Nanobody variants against a bacterial DUF1059 domain-containing protein

Target, DUF1059 domain-containing protein: MARQYIDCREFPSDSRCTVAISADSQEELMEAAVQHAVAVHGAKDTLEFREEVRRSMHAGTPPLKVA

Starting nanobody, numbered sequentially along the chain: QVKLQESGGGLVQPGESLTLSCAVSVRDAIIILHGWYRQAPGKQREMVASIDFYFKTKYLDSVKGRFTVSRDNTKNTVKLQMNSLKPEDTAIYYCNAVLREDYVESDYWGQGTQVTVSS

Folding the sequences together gives this model.
């Protein structure tokens, strides 16, 4: 299973979140990202939101800097 | 090429409802914000409703409780349910989408759809 990540820096919000989460399994990544989004970004844990999270997963490692 | 296509506008009587729909032709881009804006003749364009990546919504004060914005991941569409329409809601309604591709944001607009509420 290839390592994947989600990076809050892709989804600007009023909170200016810079968290990135990486995992070796999509299931681990999903649960961590959803719990983070619920707690920090006010998201609701719905099937619709989970699909957006899945579509936002990237292979590899988050970049050290973003423009 | 990303295209936004609005539909659902028309002529209605006060108190009636319309549903606007906006289809976004994306393949691999992530939509981080959808917005609906409107512009009446002689007035500045104003934000009416938005829904972000986290499905959080914002509304212009004068439409709160009457308009509802929603998004459908499976069809890449955003909808605006407009209830209890008033003559002052008459305007061209524009769909807006902000996309993220490789950490670069791009802003796209539709052509607009006319909503007319008779007086």
């Amino acid at each position: 299973m290839a390592r994947q990540y989600i990076d809050c820096r892709e989804f600007p919000s009023d909170s200016r979140c810079t968290v990135a989460i990486s995992a070796d399994s999509q299931e681990e990544l999903m649960e961590a990202a959803v719990q983070h989004a619920v707690a920090v970004h006010g998201a609701k844990d719905t099937l619709e939101f989970r699909e957006e999270v899945r579509r936002s997963m990237h292979a590899g490692t988050p970049p050290l800097k973003v423009a | 090429q990303v295209k936004l296509q609005e539909s659902g506008g028309g002529l209605v009587q006060p108190g009636e409802s319309l549903t606007l729909s906006c289809a976004v032709s994306v393949r691999d881009a992530i939509i981080i914000l959808h917005g609906w804006y409107r512009q009446a003749p002689g007035k500045q364009r104003e934000m009416v409703a938005s829904i972000d990546f986290y499905f959080k919504t914002k509304y212009l004060d004068s439409v709160k409780g009457r308009f509802t914005v929603s998004r459908d991941n499976t069809k890449n569409t955003v909808k605006l349910q407009m209830n209890s329409l008033k003559p002052e809601d008459t305007a061209i309604y524009y769909c807006n989408a902000v996309l993220r591709e490789d950490y670069v944001e791009s802003d796209y607009w539709g052509q607009g759809t006319q909503v007319t509420v008779s007086s």

Every structure and binding outcome described here is a computed prediction, not a measurement.

1. Q: Is binding gained or reduced with p.Phe55Trp/p.Glu105Ser? A: Gained, by prediction, and this variant becomes the running best. In the binder's CDR2, Trp55 lies against the same helical target residues as Phe55 did: Glu48, Phe49 and Glu52. Position 105 in CDR3 makes no lasting contact either way. The binder's Arg71 loses its salt bridge to target Glu52, and its Asp72 nears the like-charged target Glu48. A broader ring or one less negative charge may help, but neither mutation can be credited alone.

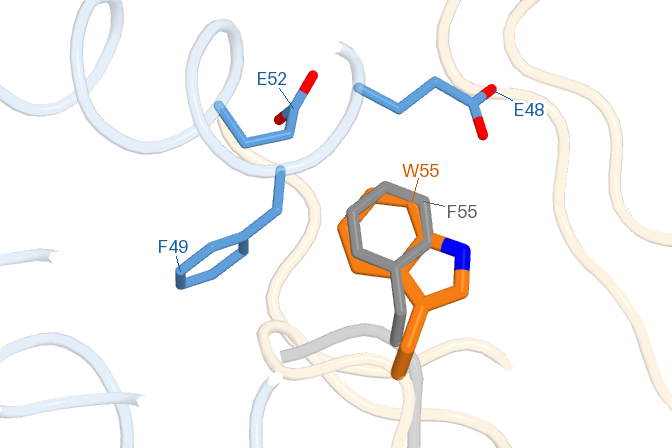
The p.Phe55Trp site with target Glu48, Phe49 and Glu52, showing the old side chain in gray, the new one in orange and target residues in blue. These views use one predicted model apiece and draw its polar contacts as dashes; some don't hold up in repeat predictions, and the text doesn't count them.

2. Q: What happens to binding of the target when the binder carries p.Trp55Met? A: Predicted binding deteriorates sharply, so Trp55 stays. Where the indole covers target Glu48, Phe49 and Glu52, methionine only grazes Glu48, and the binder's framework Asn73 loses its hydrogen bond to Glu52. This helix face seems to need a broad, flat ring, which a slender, flexible side chain cannot imitate.

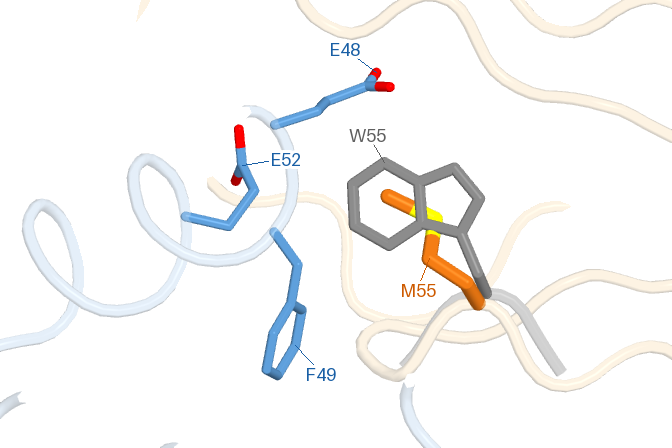
The p.Trp55Met site with target Glu48, Phe49 and Glu52.

3. Q: Is the p.Lys58Arg variant worth synthesizing if my goal is tighter binding? A: Probably not; modelled binding looks unchanged, and Lys58 is kept. This CDR2 lysine forms a salt bridge with Asp14 in a target loop, whereas arginine, though also positive, finds no stable partner here. The bridge apparently contributes little.

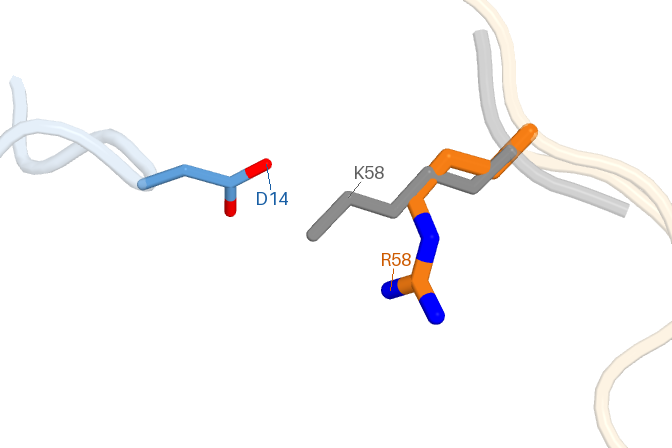
The p.Lys58Arg site with target Asp14.

4. Q: True or false: p.Tyr54Glu would boost the binder's affinity for the target. A: False; predicted affinity falls steeply, and Tyr54 stays. The CDR2 tyrosine nestles among target Ala37, His41, Ala43 and Phe49. With glutamate, the binder cannot be placed reliably, so its new contacts are unknown. Trading a ring for a charge probably suits this largely nonpolar pocket poorly.

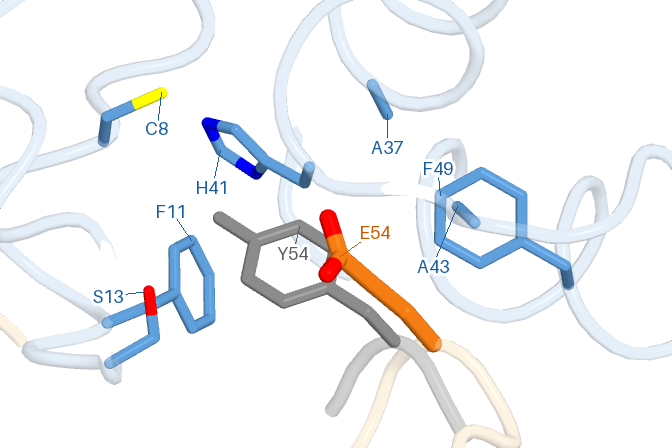
The p.Tyr54Glu site with target residues including Ala37, His41, Ala43 and Phe49.

5. Q: Is binding gained or reduced with p.Arg100Thr? A: Gained, in the prediction, and Thr100 joins the running best. Arg100 in CDR3 rests against target Glu10 and hydrogen bonds to its backbone. Threonine keeps the packing without that bond, while the binder's Asp102 gains a backbone hydrogen bond to Glu10. The shorter side chain may let CDR3 settle more snugly against this part of the target.

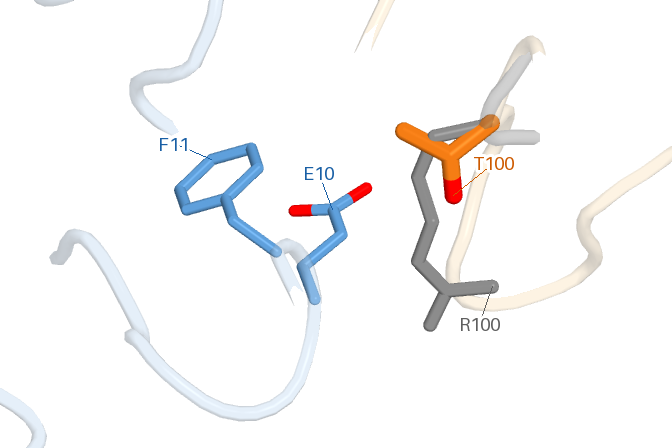
The p.Arg100Thr site with target Glu10 and Phe11.

6. Q: What happens to binding of the target when the binder carries p.Ser105Tyr? A: Binding is predicted to improve, and Tyr105 is carried forward. Serine has no lasting hold on the target, but tyrosine packs against target Glu10 and Pro12 and hydrogen bonds to the Glu10 backbone. On the binder, Thr100 gains a hydrogen bond to Glu10 and Asp102 meets target His58, though Tyr54 leaves target Ala43. A long ring tipped with a hydroxyl seems to reach surface that serine cannot.

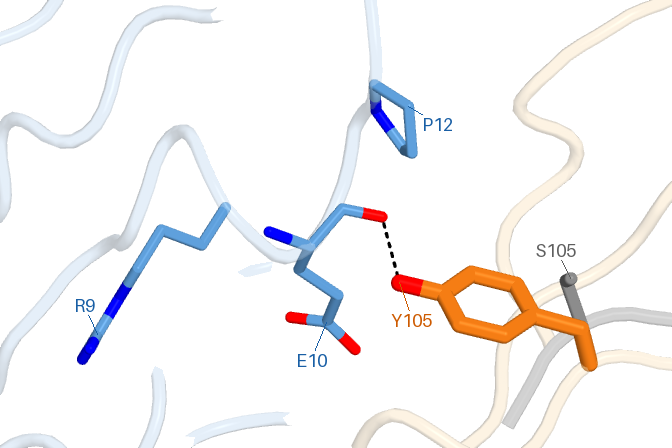
The p.Ser105Tyr site with target Arg9, Glu10 and Pro12.

7. Q: Is the p.Thr57Pro variant worth synthesizing if my goal is tighter binding? A: Probably not; computed binding is about the same, and Thr57 remains. Neither residue at this CDR2 position holds a contact with the target. The loop appears to accept proline's rigid backbone without profiting from it.

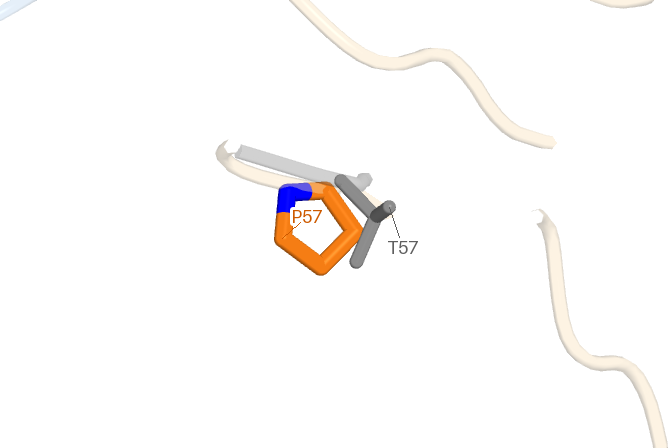
The p.Thr57Pro site, with no target residue near enough to draw.

8. Q: True or false: p.Ala29Ser would boost the binder's affinity for the target. A: False; predicted affinity stays level, and Ala29 is retained. This CDR1 residue hydrogen bonds to target Arg55 through its backbone, which serine does equally well. The added hydroxyl finds no target partner, presumably explaining the lack of change.

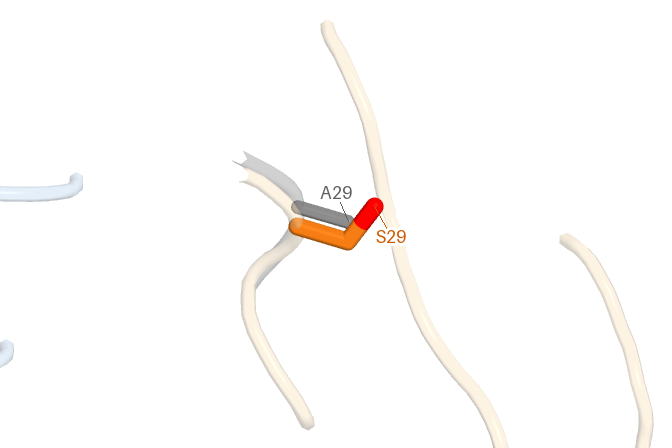
The p.Ala29Ser site, with no target residue near enough to draw.

9. Q: Is binding gained or reduced with p.Ile30Asp/p.Thr100Arg? A: Greatly reduced, by prediction, and neither mutation is kept. Ile30 in CDR1 packs against target Arg55 and Ser56, while aspartate only brushes Arg55 despite its opposite charge. Arg100 replaces threonine's hydrogen bond to target Glu10 with a salt bridge and reaches target Phe11. However, the binder's Asp102 and Tyr103 lose their backbone hydrogen bonds to Glu10, and Asp102 leaves target His58. Both lost nonpolar packing and a disturbed CDR3 may contribute.

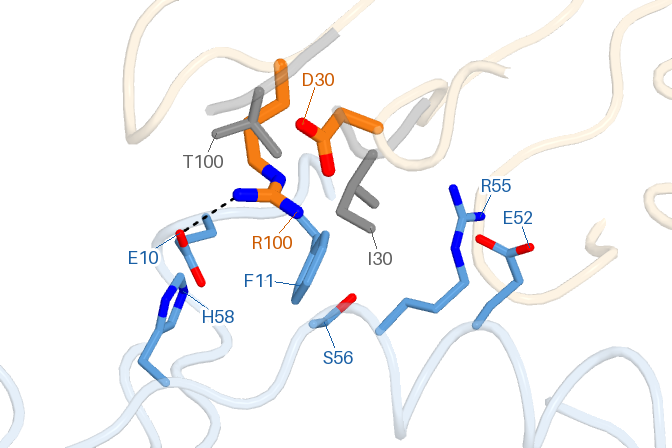
The p.Ile30Asp/p.Thr100Arg sites with target residues including Glu10, Phe11, Arg55 and Ser56.

10. Q: What happens to binding of the target when the binder carries p.Tyr54Leu? A: Modelled binding deteriorates severely, so Tyr54 stays. In the running best, tyrosine touches target Phe11, Ala37, His41 and Phe49, while leucine reaches only His41 and Phe49. Being nonpolar is apparently not enough, and the pocket seems to need the length and flat face of a ring.

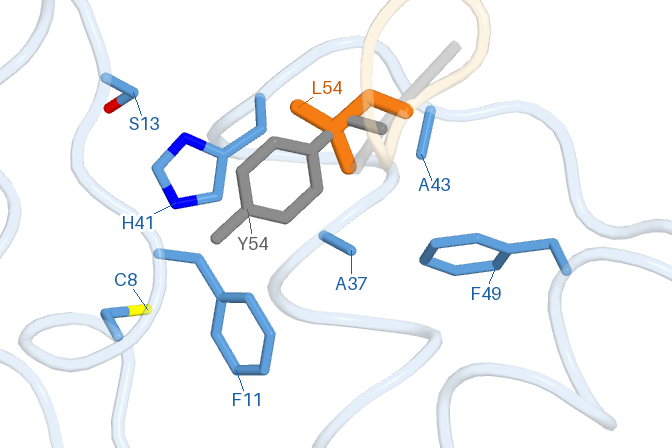
The p.Tyr54Leu site with target residues including Phe11, Ala37, His41 and Phe49.

11. Q: Is the p.Lys58Arg/p.Tyr103Asn variant worth synthesizing if my goal is tighter binding? A: No, it is predicted to bind worse, and the running best stands. Arg58 preserves the salt bridge to target Asp14 this time. Tyr103 in CDR3 hydrogen bonds to target Asp7 and packs across Asp7, Glu10, Pro63 and Val66, but asparagine keeps only the packing and backbone bond at Glu10. The binder's Asp102 also leaves target His58. Since p.Lys58Arg alone is neutral in variant 3, the missing tyrosine is the likelier cause.

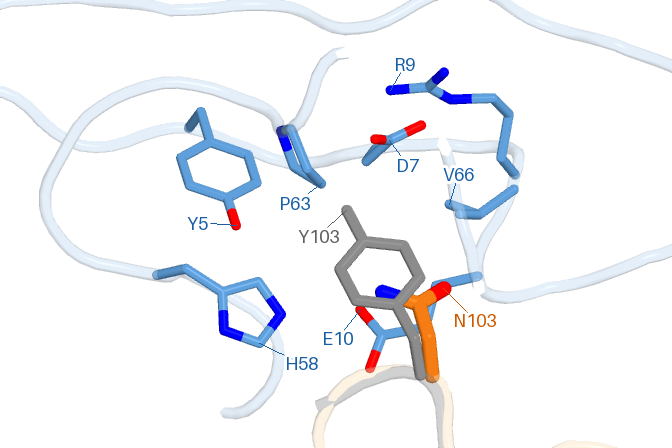
The p.Tyr103Asn site with target residues including Asp7, Glu10, Pro63 and Val66.

12. Q: True or false: p.Ala29Ser/p.Tyr54Trp would boost the binder's affinity for the target. A: False; computed affinity stays level, and neither mutation is adopted. Ser29 keeps the backbone bond to target Arg55. Trp54 retains tyrosine's packing with target Phe11, Ala37, His41 and Phe49 and adds Cys8, while the binder's Asn73 comes against target Glu48. With Ser29 neutral alone, the pocket seems to accept a larger ring without rewarding it.

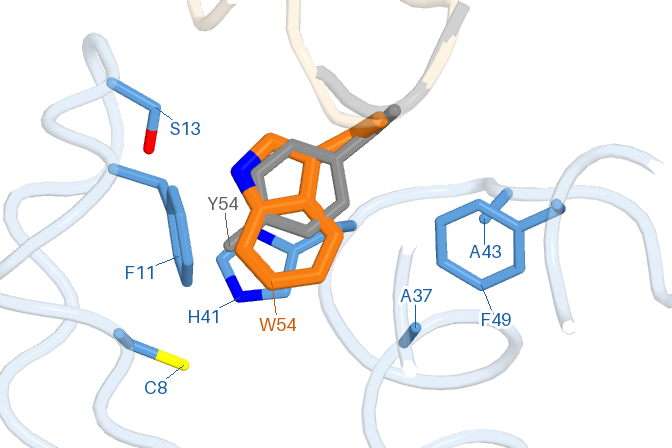
The p.Tyr54Trp site with target residues including Cys8, Phe11, Ala37, His41 and Phe49.

13. Q: Is binding gained or reduced with p.Tyr54Asn/p.Tyr103Asn? A: Heavily reduced, according to the prediction, and both tyrosines stay. The mutations remove the binder's ring from the pocket at target Phe11 and Phe49, and its ring from the patch at target Asp7, Pro63 and Val66. No dependable bound arrangement emerges. Small polar amides probably fill neither site, though their shares of the loss cannot be separated.

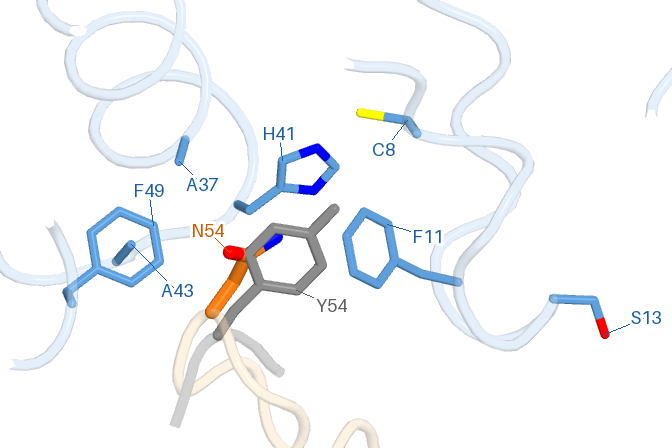
The p.Tyr54Asn site with target residues including Phe11, Ala37, His41 and Phe49.

14. Q: What happens to binding of the target when the binder carries p.Ile32Pro/p.Tyr54Trp? A: Predicted binding deteriorates, and the variant is set aside. Pro32 in CDR1 keeps isoleucine's contact with target Phe11 and adds Pro12, and Trp54 again adds target Cys8. In CDR3, however, Thr100 shifts its hydrogen bond to the backbone of target Glu10, and Asp102 loses both Glu10 and target His58. Because Trp54 is tolerated in variant 12, proline is the stronger suspect, perhaps by reshaping CDR1 and nudging CDR3.

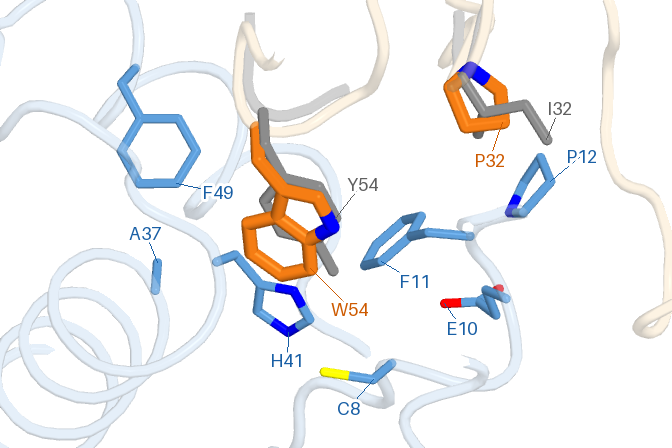
The p.Ile32Pro/p.Tyr54Trp sites with target residues including Cys8, Phe11, Pro12 and Phe49.

15. Q: Is the p.Lys56Arg variant worth synthesizing if my goal is tighter binding? A: Probably not; predicted binding looks unchanged, so Lys56 remains. This CDR2 lysine only skims target His41, whereas arginine hydrogen bonds to its backbone. Meanwhile the binder's Tyr54 exchanges target Phe11 for Ala43. The new bond may be too exposed to matter, or may be offset by that shift.

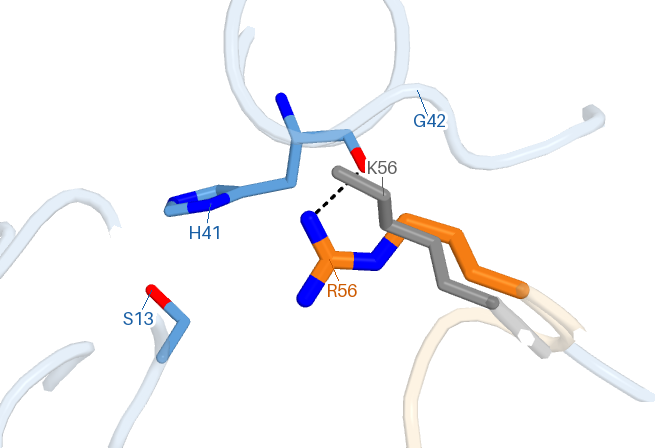
The p.Lys56Arg site with target Ser13, His41 and Gly42.

16. Q: True or false: p.Ala29Asp/p.Tyr103Leu would boost the binder's affinity for the target. A: False; modelled affinity drops a long way, and both mutations are discarded. Asp29 keeps the backbone bond to target Arg55. Leu103 merely packs against target Glu10, giving up tyrosine's hydrogen bonds and its reach to target Asp7, Pro63 and Val66. The binder's Asp102 also loses target Glu10 and His58. As with asparagine, losing the ring and hydroxyl plausibly hurts, although a cost from Asp29 cannot be excluded.

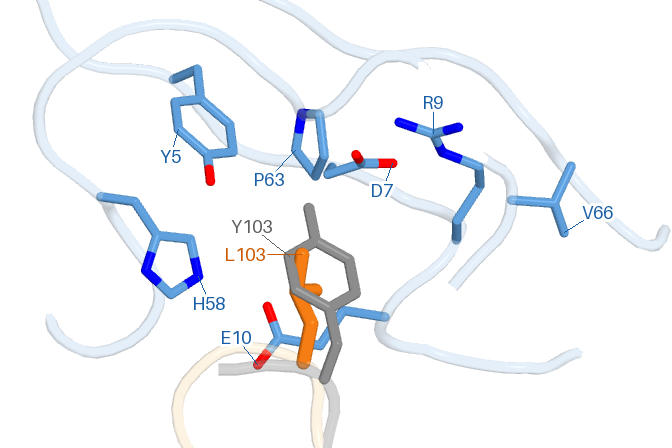
The p.Tyr103Leu site with target residues including Asp7, Glu10, Pro63 and Val66.

17. Q: Is binding gained or reduced with p.Phe53Ala? A: Markedly reduced, by computation, and Phe53 stays. This CDR2 ring links the target's loop residue Phe11 with its helical Phe49, Glu52 and Ser56. Alanine scarcely reaches Phe49 and loses the rest, probably leaving a gap in the nonpolar core of the interface.

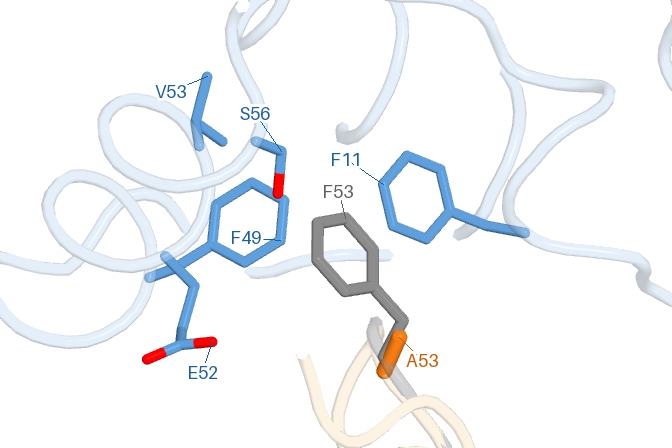
The p.Phe53Ala site with target Phe11, Phe49, Glu52, Val53 and Ser56.

18. Q: What happens to binding of the target when the binder carries p.Ala29Pro/p.Thr100Arg? A: Binding is predicted to deteriorate greatly, and the running best stands. Pro29 keeps the backbone bond to target Arg55. Arg100 again forms a salt bridge with target Glu10, yet the binder's Asp102 loses target Glu10 and His58, and its Tyr103 stops packing against target Asp7. This echoes variant 9 and suggests that arginine unsettles CDR3, though proline may add a penalty of its own.

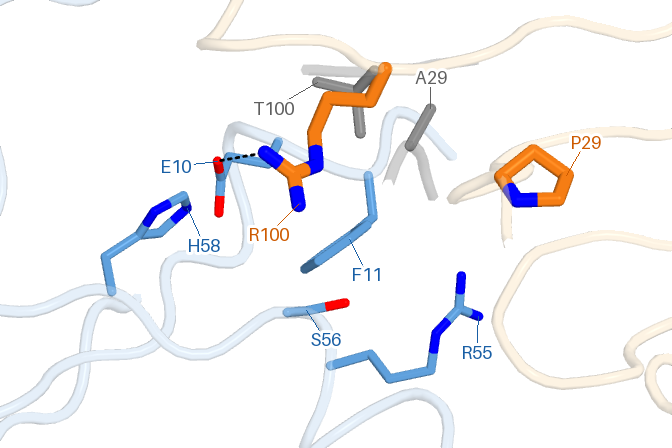
The p.Ala29Pro/p.Thr100Arg sites with target Glu10, Phe11, Arg55, Ser56 and His58.

The best design overall is variant 6, which is predicted to bind far better than the start and has a confidently modelled interface. It differs from the start by p.Phe55Trp/p.Arg100Thr/p.Glu105Tyr.

Final sequence: QVKLQESGGGLVQPGESLTLSCAVSVRDAIIILHGWYRQAPGKQREMVASIDFYWKTKYLDSVKGRFTVSRDNTKNTVKLQMNSLKPEDTAIYYCNAVLTEDYVYSDYWGQGTQVTVSS

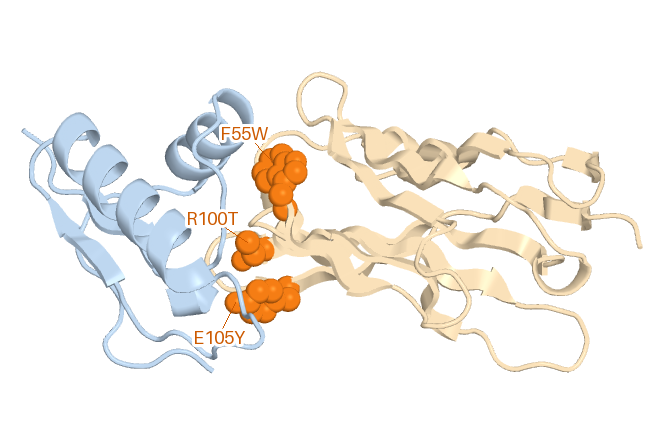
The whole final complex, with the target in pale blue, the binder in pale orange and side chains that differ from the start as orange spheres.

For this target, the predictions favor a run of aromatic residues in the binder's CDR2. Phe53 lies against target Phe11 and Phe49, Tyr54 fills the pocket they share with Ala37 and His41, and Trp55 covers the helix at Glu48, Phe49 and Glu52. Tryptophan appears to be an equal alternative at position 54.

In CDR3, they favor a compact, polar Thr100 beside target Glu10, with tyrosines that both pack and hydrogen bond: Tyr103 at target Asp7, Pro63 and Val66, and Tyr105 at target Glu10 and Pro12. The binder's Ile30 and Ile32 add nonpolar packing, and its framework Arg71 and Asn73 engage target Glu52. Conservative changes at binder positions 29, 56 and 58, and proline at 57, make little predicted difference.

The predictions argue against non-aromatic replacements at binder positions 53, 54, 55 and 103, and against arginine at 100, even when it forms a salt bridge. Aspartate at 30, proline at 32, and aspartate or proline at 29 also warrant caution, though each appears only alongside another mutation.